Designing a minibinder against Arabidopsis homoarginine-6-hydroxylase

The target is homoarginine-6-hydroxylase 2-ODD-C23.2, an enzyme from Arabidopsis thaliana. The site is built mostly from loops, where exposed aromatic rings sit among charged side chains.

Target sequence: MVIYHRKVVFTYVRAKRFYHFLNIEMVTDFKSLLPVIDISPLLAKCDDFDMAEDAGVVEVVGKLDRACRDVGFFYVIGHGISDDLINKVKEMTHQFFELPYEEKLKIKITPTAGYRGYQRIGVNFTSGKQDMHEAIDCYREFKQGKHGDIGKVLEGPNQWPGNPQEYKDLMEKYIKLCTDLSRNILRGISLALGGSPYEFEGKMLRDPFWVMRIIGYPGVNQENVIGCGAHTDYGLLTLINQDDDKTALQVKNVDGDWIPAIPIPGSFICNIGDMLTILSNGVYQSTLHKVINNSPKYRVCVAFFYETNFEAEVEPLDIFKEKHPRKETSQVAKRVVYGQHLINKVLTTFANLVENS

Starting binder, 88 residues: SEELIKQAEWLLLEVKYLIFEARMLMEQGDLEEARRLLQEATELINKAQEIVDRALKLNPDSEEAKRLLEEVKKLIDRLERLLEEIKN

Modelled complex:
Amino acid sequence: MVIYHRKVVFTYVRAKRFYHFLNIEMVTDFKSLLPVIDISPLLAKCDDFDMAEDAGVVEVVGKLDRACRDVGFFYVIGHGISDDLINKVKEMTHQFFELPYEEKLKIKITPTAGYRGYQRIGVNFTSGKQDMHEAIDCYREFKQGKHGDIGKVLEGPNQWPGNPQEYKDLMEKYIKLCTDLSRNILRGISLALGGSPYEFEGKMLRDPFWVMRIIGYPGVNQENVIGCGAHTDYGLLTLINQDDDKTALQVKNVDGDWIPAIPIPGSFICNIGDMLTILSNGVYQSTLHKVINNSPKYRVCVAFFYETNFEAEVEPLDIFKEKHPRKETSQVAKRVVYGQHLINKVLTTFANLVENS
Amino acid sequence: SEELIKQAEWLLLEVKYLIFEARMLMEQGDLEEARRLLQEATELINKAQEIVDRALKLNPDSEEAKRLLEEVKKLIDRLERLLEEIKN
Repeated sequence: MVIYHRKVVFTYVRAKRFYHFLNIEMVTDFKSLLPVIDISPLLAKCDDFDMAEDAGVVEVVGKLDRACRDVGFFYVIGHGISDDLINKVKEMTHQFFELPYEEKLKIKITPTAGYRGYQRIGVNFTSGKQDMHEAIDCYREFKQGKHGDIGKVLEGPNQWPGNPQEYKDLMEKYIKLCTDLSRNILRGISLALGGSPYEFEGKMLRDPFWVMRIIGYPGVNQENVIGCGAHTDYGLLTLINQDDDKTALQVKNVDGDWIPAIPIPGSFICNIGDMLTILSNGVYQSTLHKVINNSPKYRVCVAFFYETNFEAEVEPLDIFKEKHPRKETSQVAKRVVYGQHLINKVLTTFANLVENS
Repeated sequence: SEELIKQAEWLLLEVKYLIFEARMLMEQGDLEEARRLLQEATELINKAQEIVDRALKLNPDSEEAKRLLEEVKKLIDRLERLLEEIKN
């Protein structure tokens, strides 16, 4: 039985009314306030032109709307990606990060590698604070010249580990599945906002860029080590595949409290980003989150970021301005060029890496 | 090839969007505009069918191209039914 301070009494009554005061008692850790959404009814119909009328889809859409209006984070189950694949992604990532440092450096991030590759522990900073993780940065590959001078910085192939040998093929399959899953969730989110299923697949959104951060958090024997400082995600939607034996991810709720995102095996954690906030005309707000490590175990997190087209100029969609005229858009109302922002972040991050090496 | 599959996918997406908008216009009684959108969707689906057929000639074993061909057939049937519904 977990008892918290005075706010817990109010939360206890709401939780008990919803689940076991209406039949929810110590079934789970009652500090878990993130909704769990089974999206299988959405996926069964997401390619059908009449999906918006399906009763199962309508139910999922309602749950997505409530989650995105509230905390902006939720677990996704019924997503159709096998447990074997999800676990193998983490297992092979563990194997890579266990290699000697000199082996990992063979794929180190460099400008000539398109700013793709391995970053050692302790060279990343968020809001001026050191992040205690190592990572591999990957980006969608594209043909030379496709994105003009702005995109030239990121040209070239990803640097995949050669050990484990199957790593590249596994991750490319995983990325395709995550891309498809994210698009299908966004069809549900589009319906939740009152649009067609395809509002996030318009001309500047239908050929999405993606980012993947493959992150390793070393084990710690002290409390409250910052694995990743508080931030919001920039794109549309993030899918998080993490080790399931320790809670490190924390999410800031609408009351301003940090709540734990307790891992649920076989699920993704899914959250909305800044571009979705802009596109929805502020109806859905991206959510501050951080990683605080208290575990002696090494922990892997594979984060997939579903973005806009590289060249997208992002502004509120007209349909959502009409349906949701409420706005808090002074700075965000200006057009944001996704690719330019990404490149600026990439160059700034790399400059800091070099300075702190 | 992979580029043909992507082109077909984008055309089919536009077709689905046009169908959704046309159905909303039909519910509002704006049948002239709904017909215009469905005719535009018909032009796009025919173009998508040609592209999928080319992709299948290049790689007859492409599961993606086979799925797109089935989707094209479903959308053609749907477009024909909607255009007939507007006539009545």

At the start, binder helix 1 lays Trp10, Leu13, Lys16, Tyr17 and Phe20 along the target loop running from Ser196 to Asp207, and its Arg23 forms a salt bridge with target Glu53. From helix 3, Leu75 and Arg78 rest against target Phe49. All structures and binding outcomes here are computational predictions, not measurements.

1. K74R+R81Q is predicted to bind better and becomes the current lead. Both positions lie on binder helix 3, and neither holds a lasting contact with the target before or after. The pair removes one positive charge, but the contacts do not explain the gain or show which edit matters.

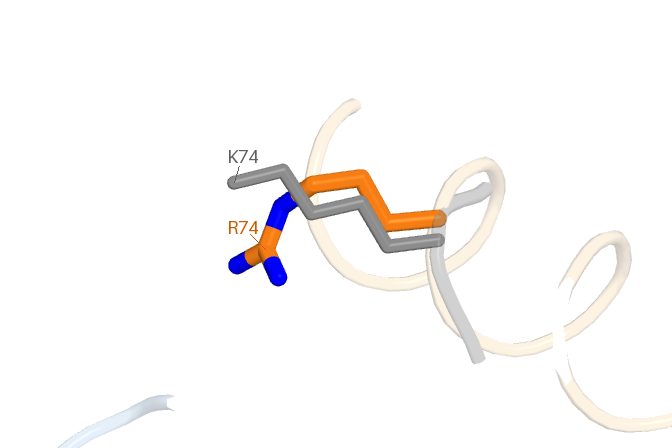
The K74R edit, with the old side chain gray and the new one orange; target residues, blue in close-ups, are too distant to appear here. In every panel, a dashed line is a polar contact in that particular model; the description keeps to bonds found in a majority of the models.

2. With E9D+R74K, predicted affinity is slightly lower, and the current lead stays. Binder position 9, on helix 1, remains out of contact with either acid, while the restored Lys74 only grazes target Phe49. Both edits preserve charge, and the small loss has no evident cause at the interface.

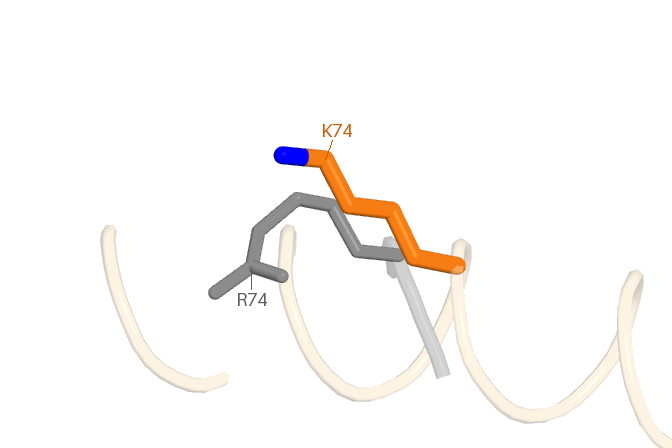
The R74K edit, with no target residue near enough to draw.

3. I19L+R74K leaves predicted binding about the same and is not kept. On binder helix 1, Leu19 settles against target Phe49, which isoleucine only brushed, and position 74 stays clear of the target. The closer hydrophobic contact brings no net benefit in this pairing.

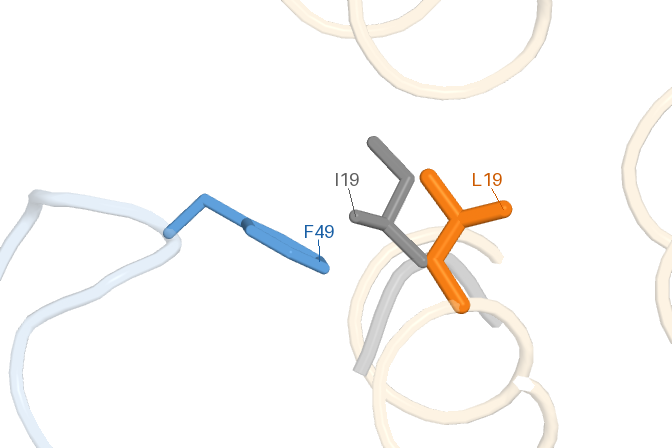
The I19L edit beside target Phe49.

4. Y17F+R74K is predicted to diminish binding. Binder Tyr17 lies against target Ser196 and Tyr198, whereas phenylalanine keeps Tyr198 and trades Ser196 for Glu199 and Gly202. Binder Lys74 skims target Phe49. Since R74K also appears in designs 2 and 3 at little or no net cost, the missing hydroxyl is the likelier cause, perhaps because it suits this partly polar loop.

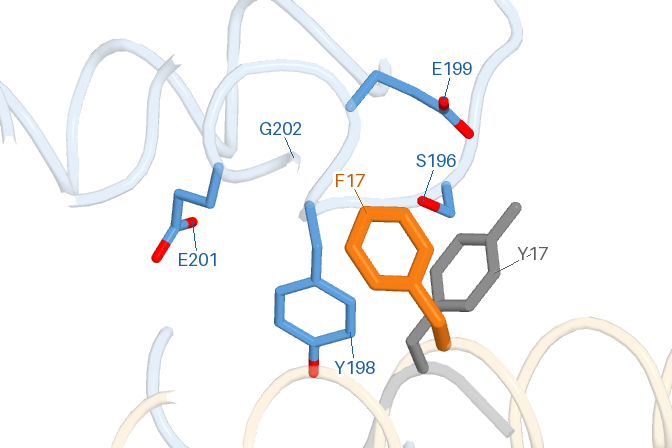
The Y17F edit among target Ser196, Tyr198, Glu199, Glu201 and Gly202.

5. L75A is predicted to boost binding greatly, and it joins K74R+R81Q in the current lead. Binder position 75 contacts target Phe49 as either leucine or alanine, so the partner is unchanged. A methyl group probably leaves the ring more room to nestle between helices 1 and 3, and alanine also suits a helix well. As the only edit, it takes the credit.

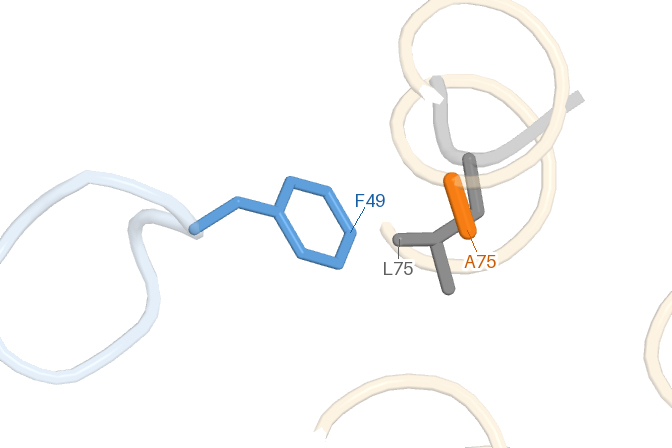
The L75A edit next to target Phe49.

6. I19M+R74K+A75L is predicted to bind worse than the current lead. Met19 keeps the contact with target Phe49 that Ile19 now makes, but binder positions 16, 74 and 75 lose the ring, while binder Arg23 and Leu82 pick it up. This suggests that the ring sits differently against the binder. Giving up Ala75 is a plausible cause, though methionine's own effect cannot be separated.

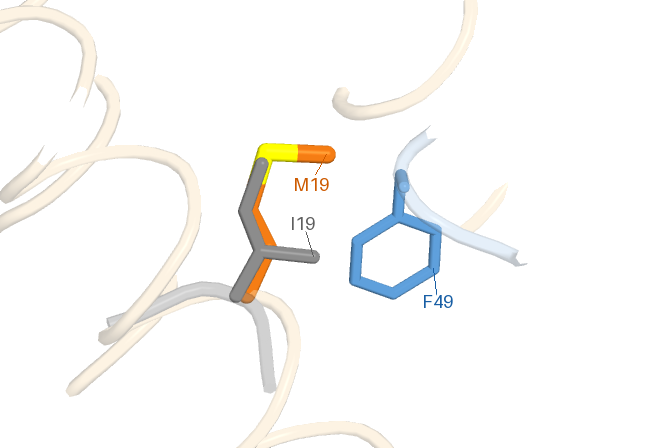
The I19M edit with target Phe49.

7. For E21Q+R74K+A75L, predicted affinity is far lower. Position 21 on binder helix 1 has no stable target partner as glutamate or glutamine. The visible changes center on target Phe49, which Leu75 hardly reaches and which binder positions 16, 19 and 74 no longer meet. Bulk at 75 again seems disruptive, although removing the charge at 21 may contribute.

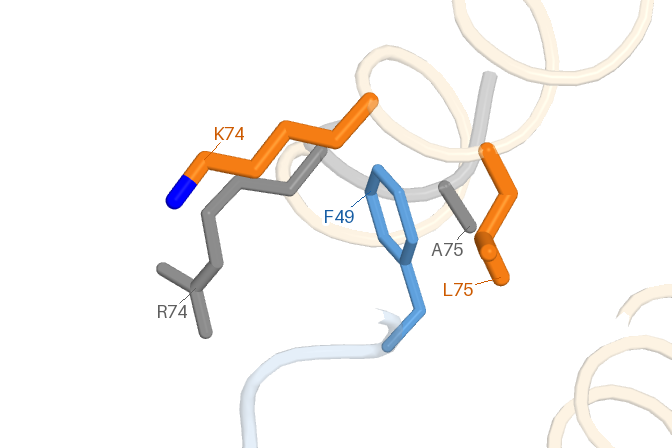
The A75L and R74K edits near target Phe49.

8. I19F+R74K+A75L is predicted to bind much worse. All three binder positions lose their contact with target Phe49. Two phenylalanines might be expected to stack, but no such pairing appears, possibly because Phe19 and Leu75 together crowd the space the target ring occupied.

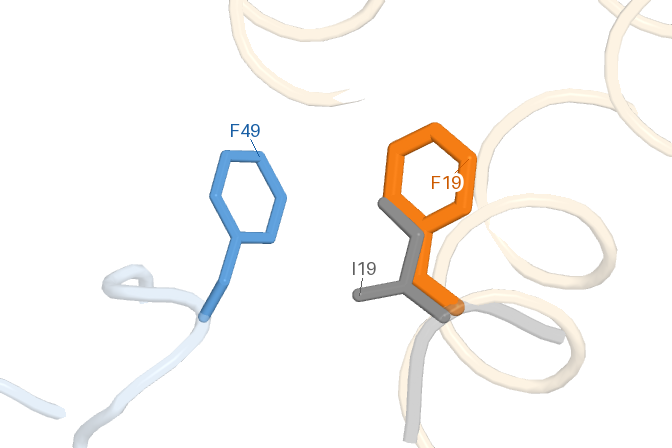
The I19F edit and target Phe49.

9. L13Y+R74K+A75L is predicted to diminish binding sharply. In the current lead, binder Leu13 fits among target Tyr198, Glu201 and Arg206, and tyrosine may be too large for that spot. The new design cannot be placed reliably on the target, however, and it also lacks Ala75, so the blame is uncertain.

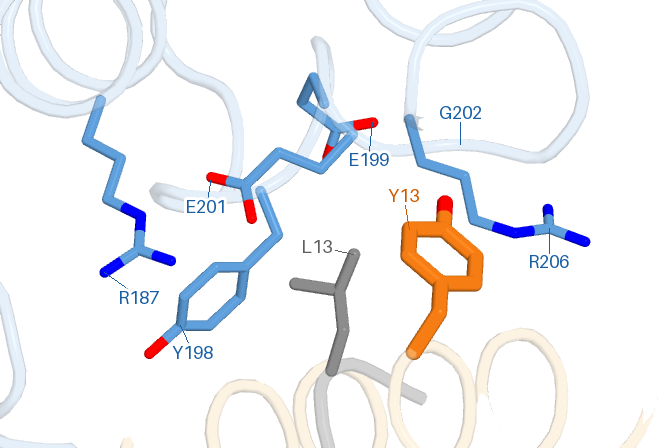
The L13Y edit, with target residues including Arg187, Tyr198, Glu201 and Arg206.

10. F20T+A75V gives much lower predicted affinity, and no trustworthy bound arrangement emerges. Binder Phe20 had covered target Ser196 and Pro197, and aromatic faces pair well with proline rings. Threonine offers no such surface, while valine adds bulk beside target Phe49. Both are also beta-branched and less favorable in helices, so either edit could be responsible.

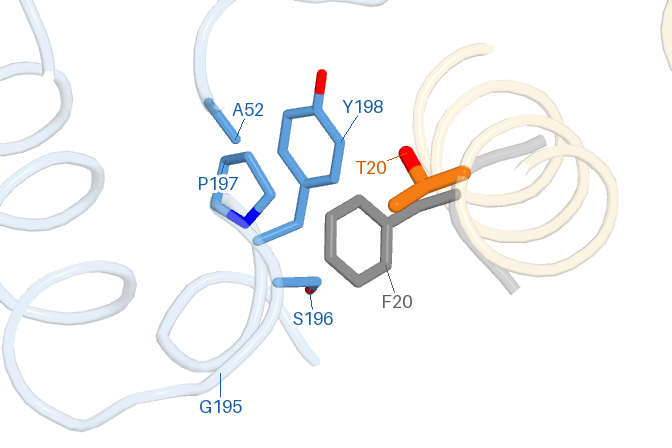
The F20T edit by target Ala52, Gly195, Ser196, Pro197 and Tyr198.

11. L13I+E21Y is predicted to bind better, and both edits enter the current lead. Binder Ile13 retains target Tyr198 and Glu201 but releases Arg206. Where Glu21 had no steady partner, Tyr21 lies against target Ser196, Glu199 and Ile319, and hydrogen bonds to Glu199 and the Ser196 backbone. Elsewhere, binder Trp10 and Lys16 gain hydrogen bonds to the backbones of target Arg206 and Asp47, respectively. Lys16 also escapes the like charge of target Arg187, while binder Tyr17 lets go of Ser196. Replacing an acid near Glu199 with a hydrogen-bonding ring is an appealing explanation, but neither edit is tested alone.

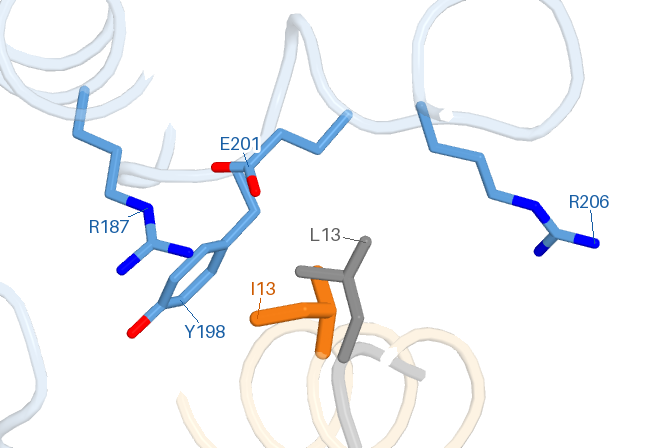
The L13I edit amid target Arg187, Tyr198, Glu201 and Arg206.

12. With R78F, predicted affinity is essentially unchanged, so the current lead keeps arginine. Phenylalanine on helix 3 still meets target Phe49 but gives up a salt bridge to target Asp50. Binder Arg23 loses its own bridge to Asp50, and binder Lys16 is again close to target Arg187. Either aromatic packing compensates, or these salt bridges add little.

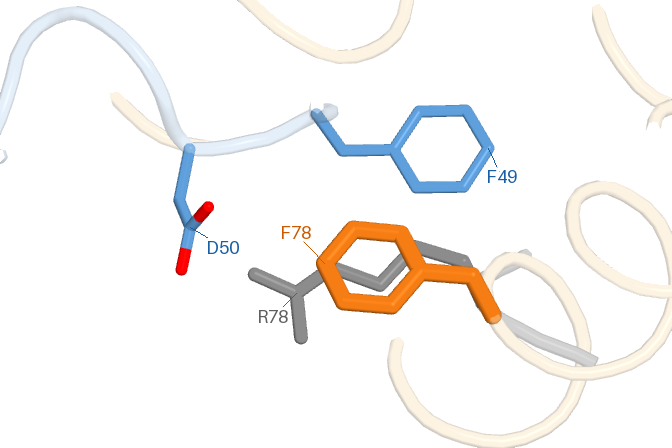
The R78F edit alongside target Phe49 and Asp50.

13. Y17R+F20Q+R78Y is predicted to bind far worse, with no dependable model of the complex. The edits remove the binder rings that rested on target Tyr198 and on Gly195 through Pro197, along with an arginine paired with Asp50. Because position 78 tolerates a ring in design 12, the flexible polar replacements on helix 1 are the stronger suspects.

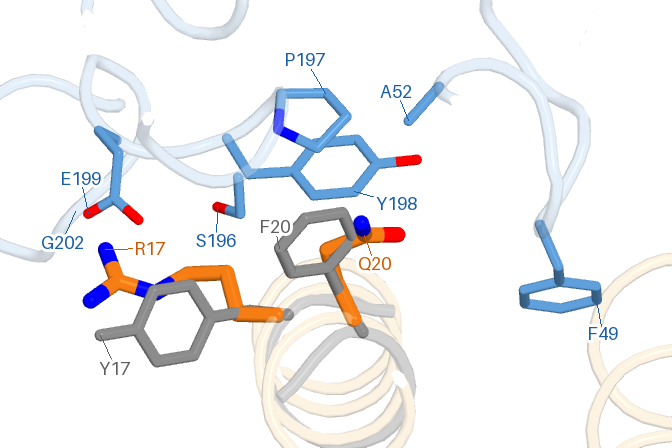
The F20Q and Y17R edits, with target residues including Ser196, Pro197 and Tyr198.

14. I13L+I19L+R74L lowers predicted affinity and is not kept. The edited positions retain their target partners: Tyr198 and Glu201 for 13, and Phe49 for 19 and, faintly, 74. Elsewhere, binder Trp10 loses its hydrogen bond to target Arg206, Tyr17 leaves target Tyr198, Arg23 parts from target Asp50, and Lys16 nears target Arg187. Small changes in shape seem to spread along helix 1. Two of these shifts reverse those of design 11, hinting at a role for Ile13.

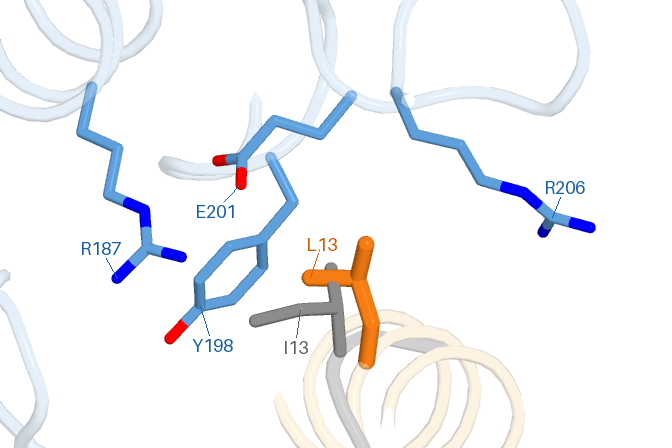
The I13L edit facing target Arg187, Tyr198, Glu201 and Arg206.

The best overall is design 11, which carries L13I+E21Y+K74R+L75A+R81Q. It is predicted to bind far better than the start, and its interface is modelled with confidence.

Final sequence: SEELIKQAEWLLIEVKYLIFYARMLMEQGDLEEARRLLQEATELINKAQEIVDRALKLNPDSEEAKRLLEEVKRAIDRLEQLLEEIKN

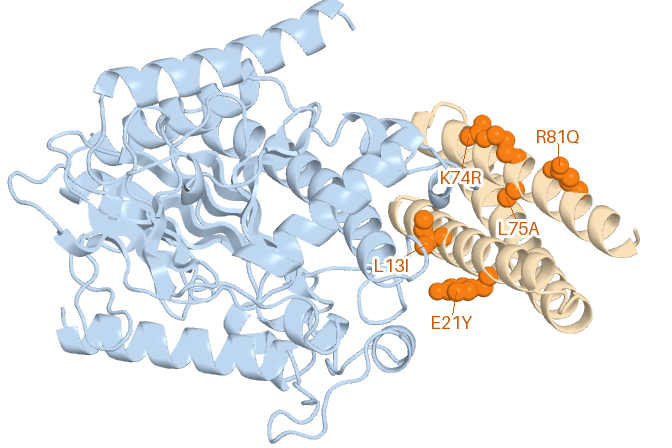
The whole final complex, with the target pale blue, the binder pale orange and side chains that differ from the start as orange spheres.

Against this target, the predictions favor a binder helix that presents aromatic side chains along the loop from Gly195 to Asp207. Binder Trp10 covers target Arg206 and Asp207, Tyr17 meets target Tyr198, Phe20 covers target Pro197, and Tyr21 hydrogen bonds to target Ser196 and Glu199. Among these rings, binder position 13 appears best served by a medium aliphatic residue such as isoleucine.

Around target Phe49, the clearest preference is for a small side chain, alanine, at binder position 75, with Lys16, Ile19 and Arg78 completing the surroundings. Binder Arg23 complements target Asp50 and Glu53, while position 78 accepts arginine or phenylalanine. Arg74 and Gln81 help as a pair, for reasons the contacts leave unclear. The predictions argue against bulk at 75 and, less certainly because the edits came in groups, against rings at 13 or 19 and against replacing Tyr17 or Phe20.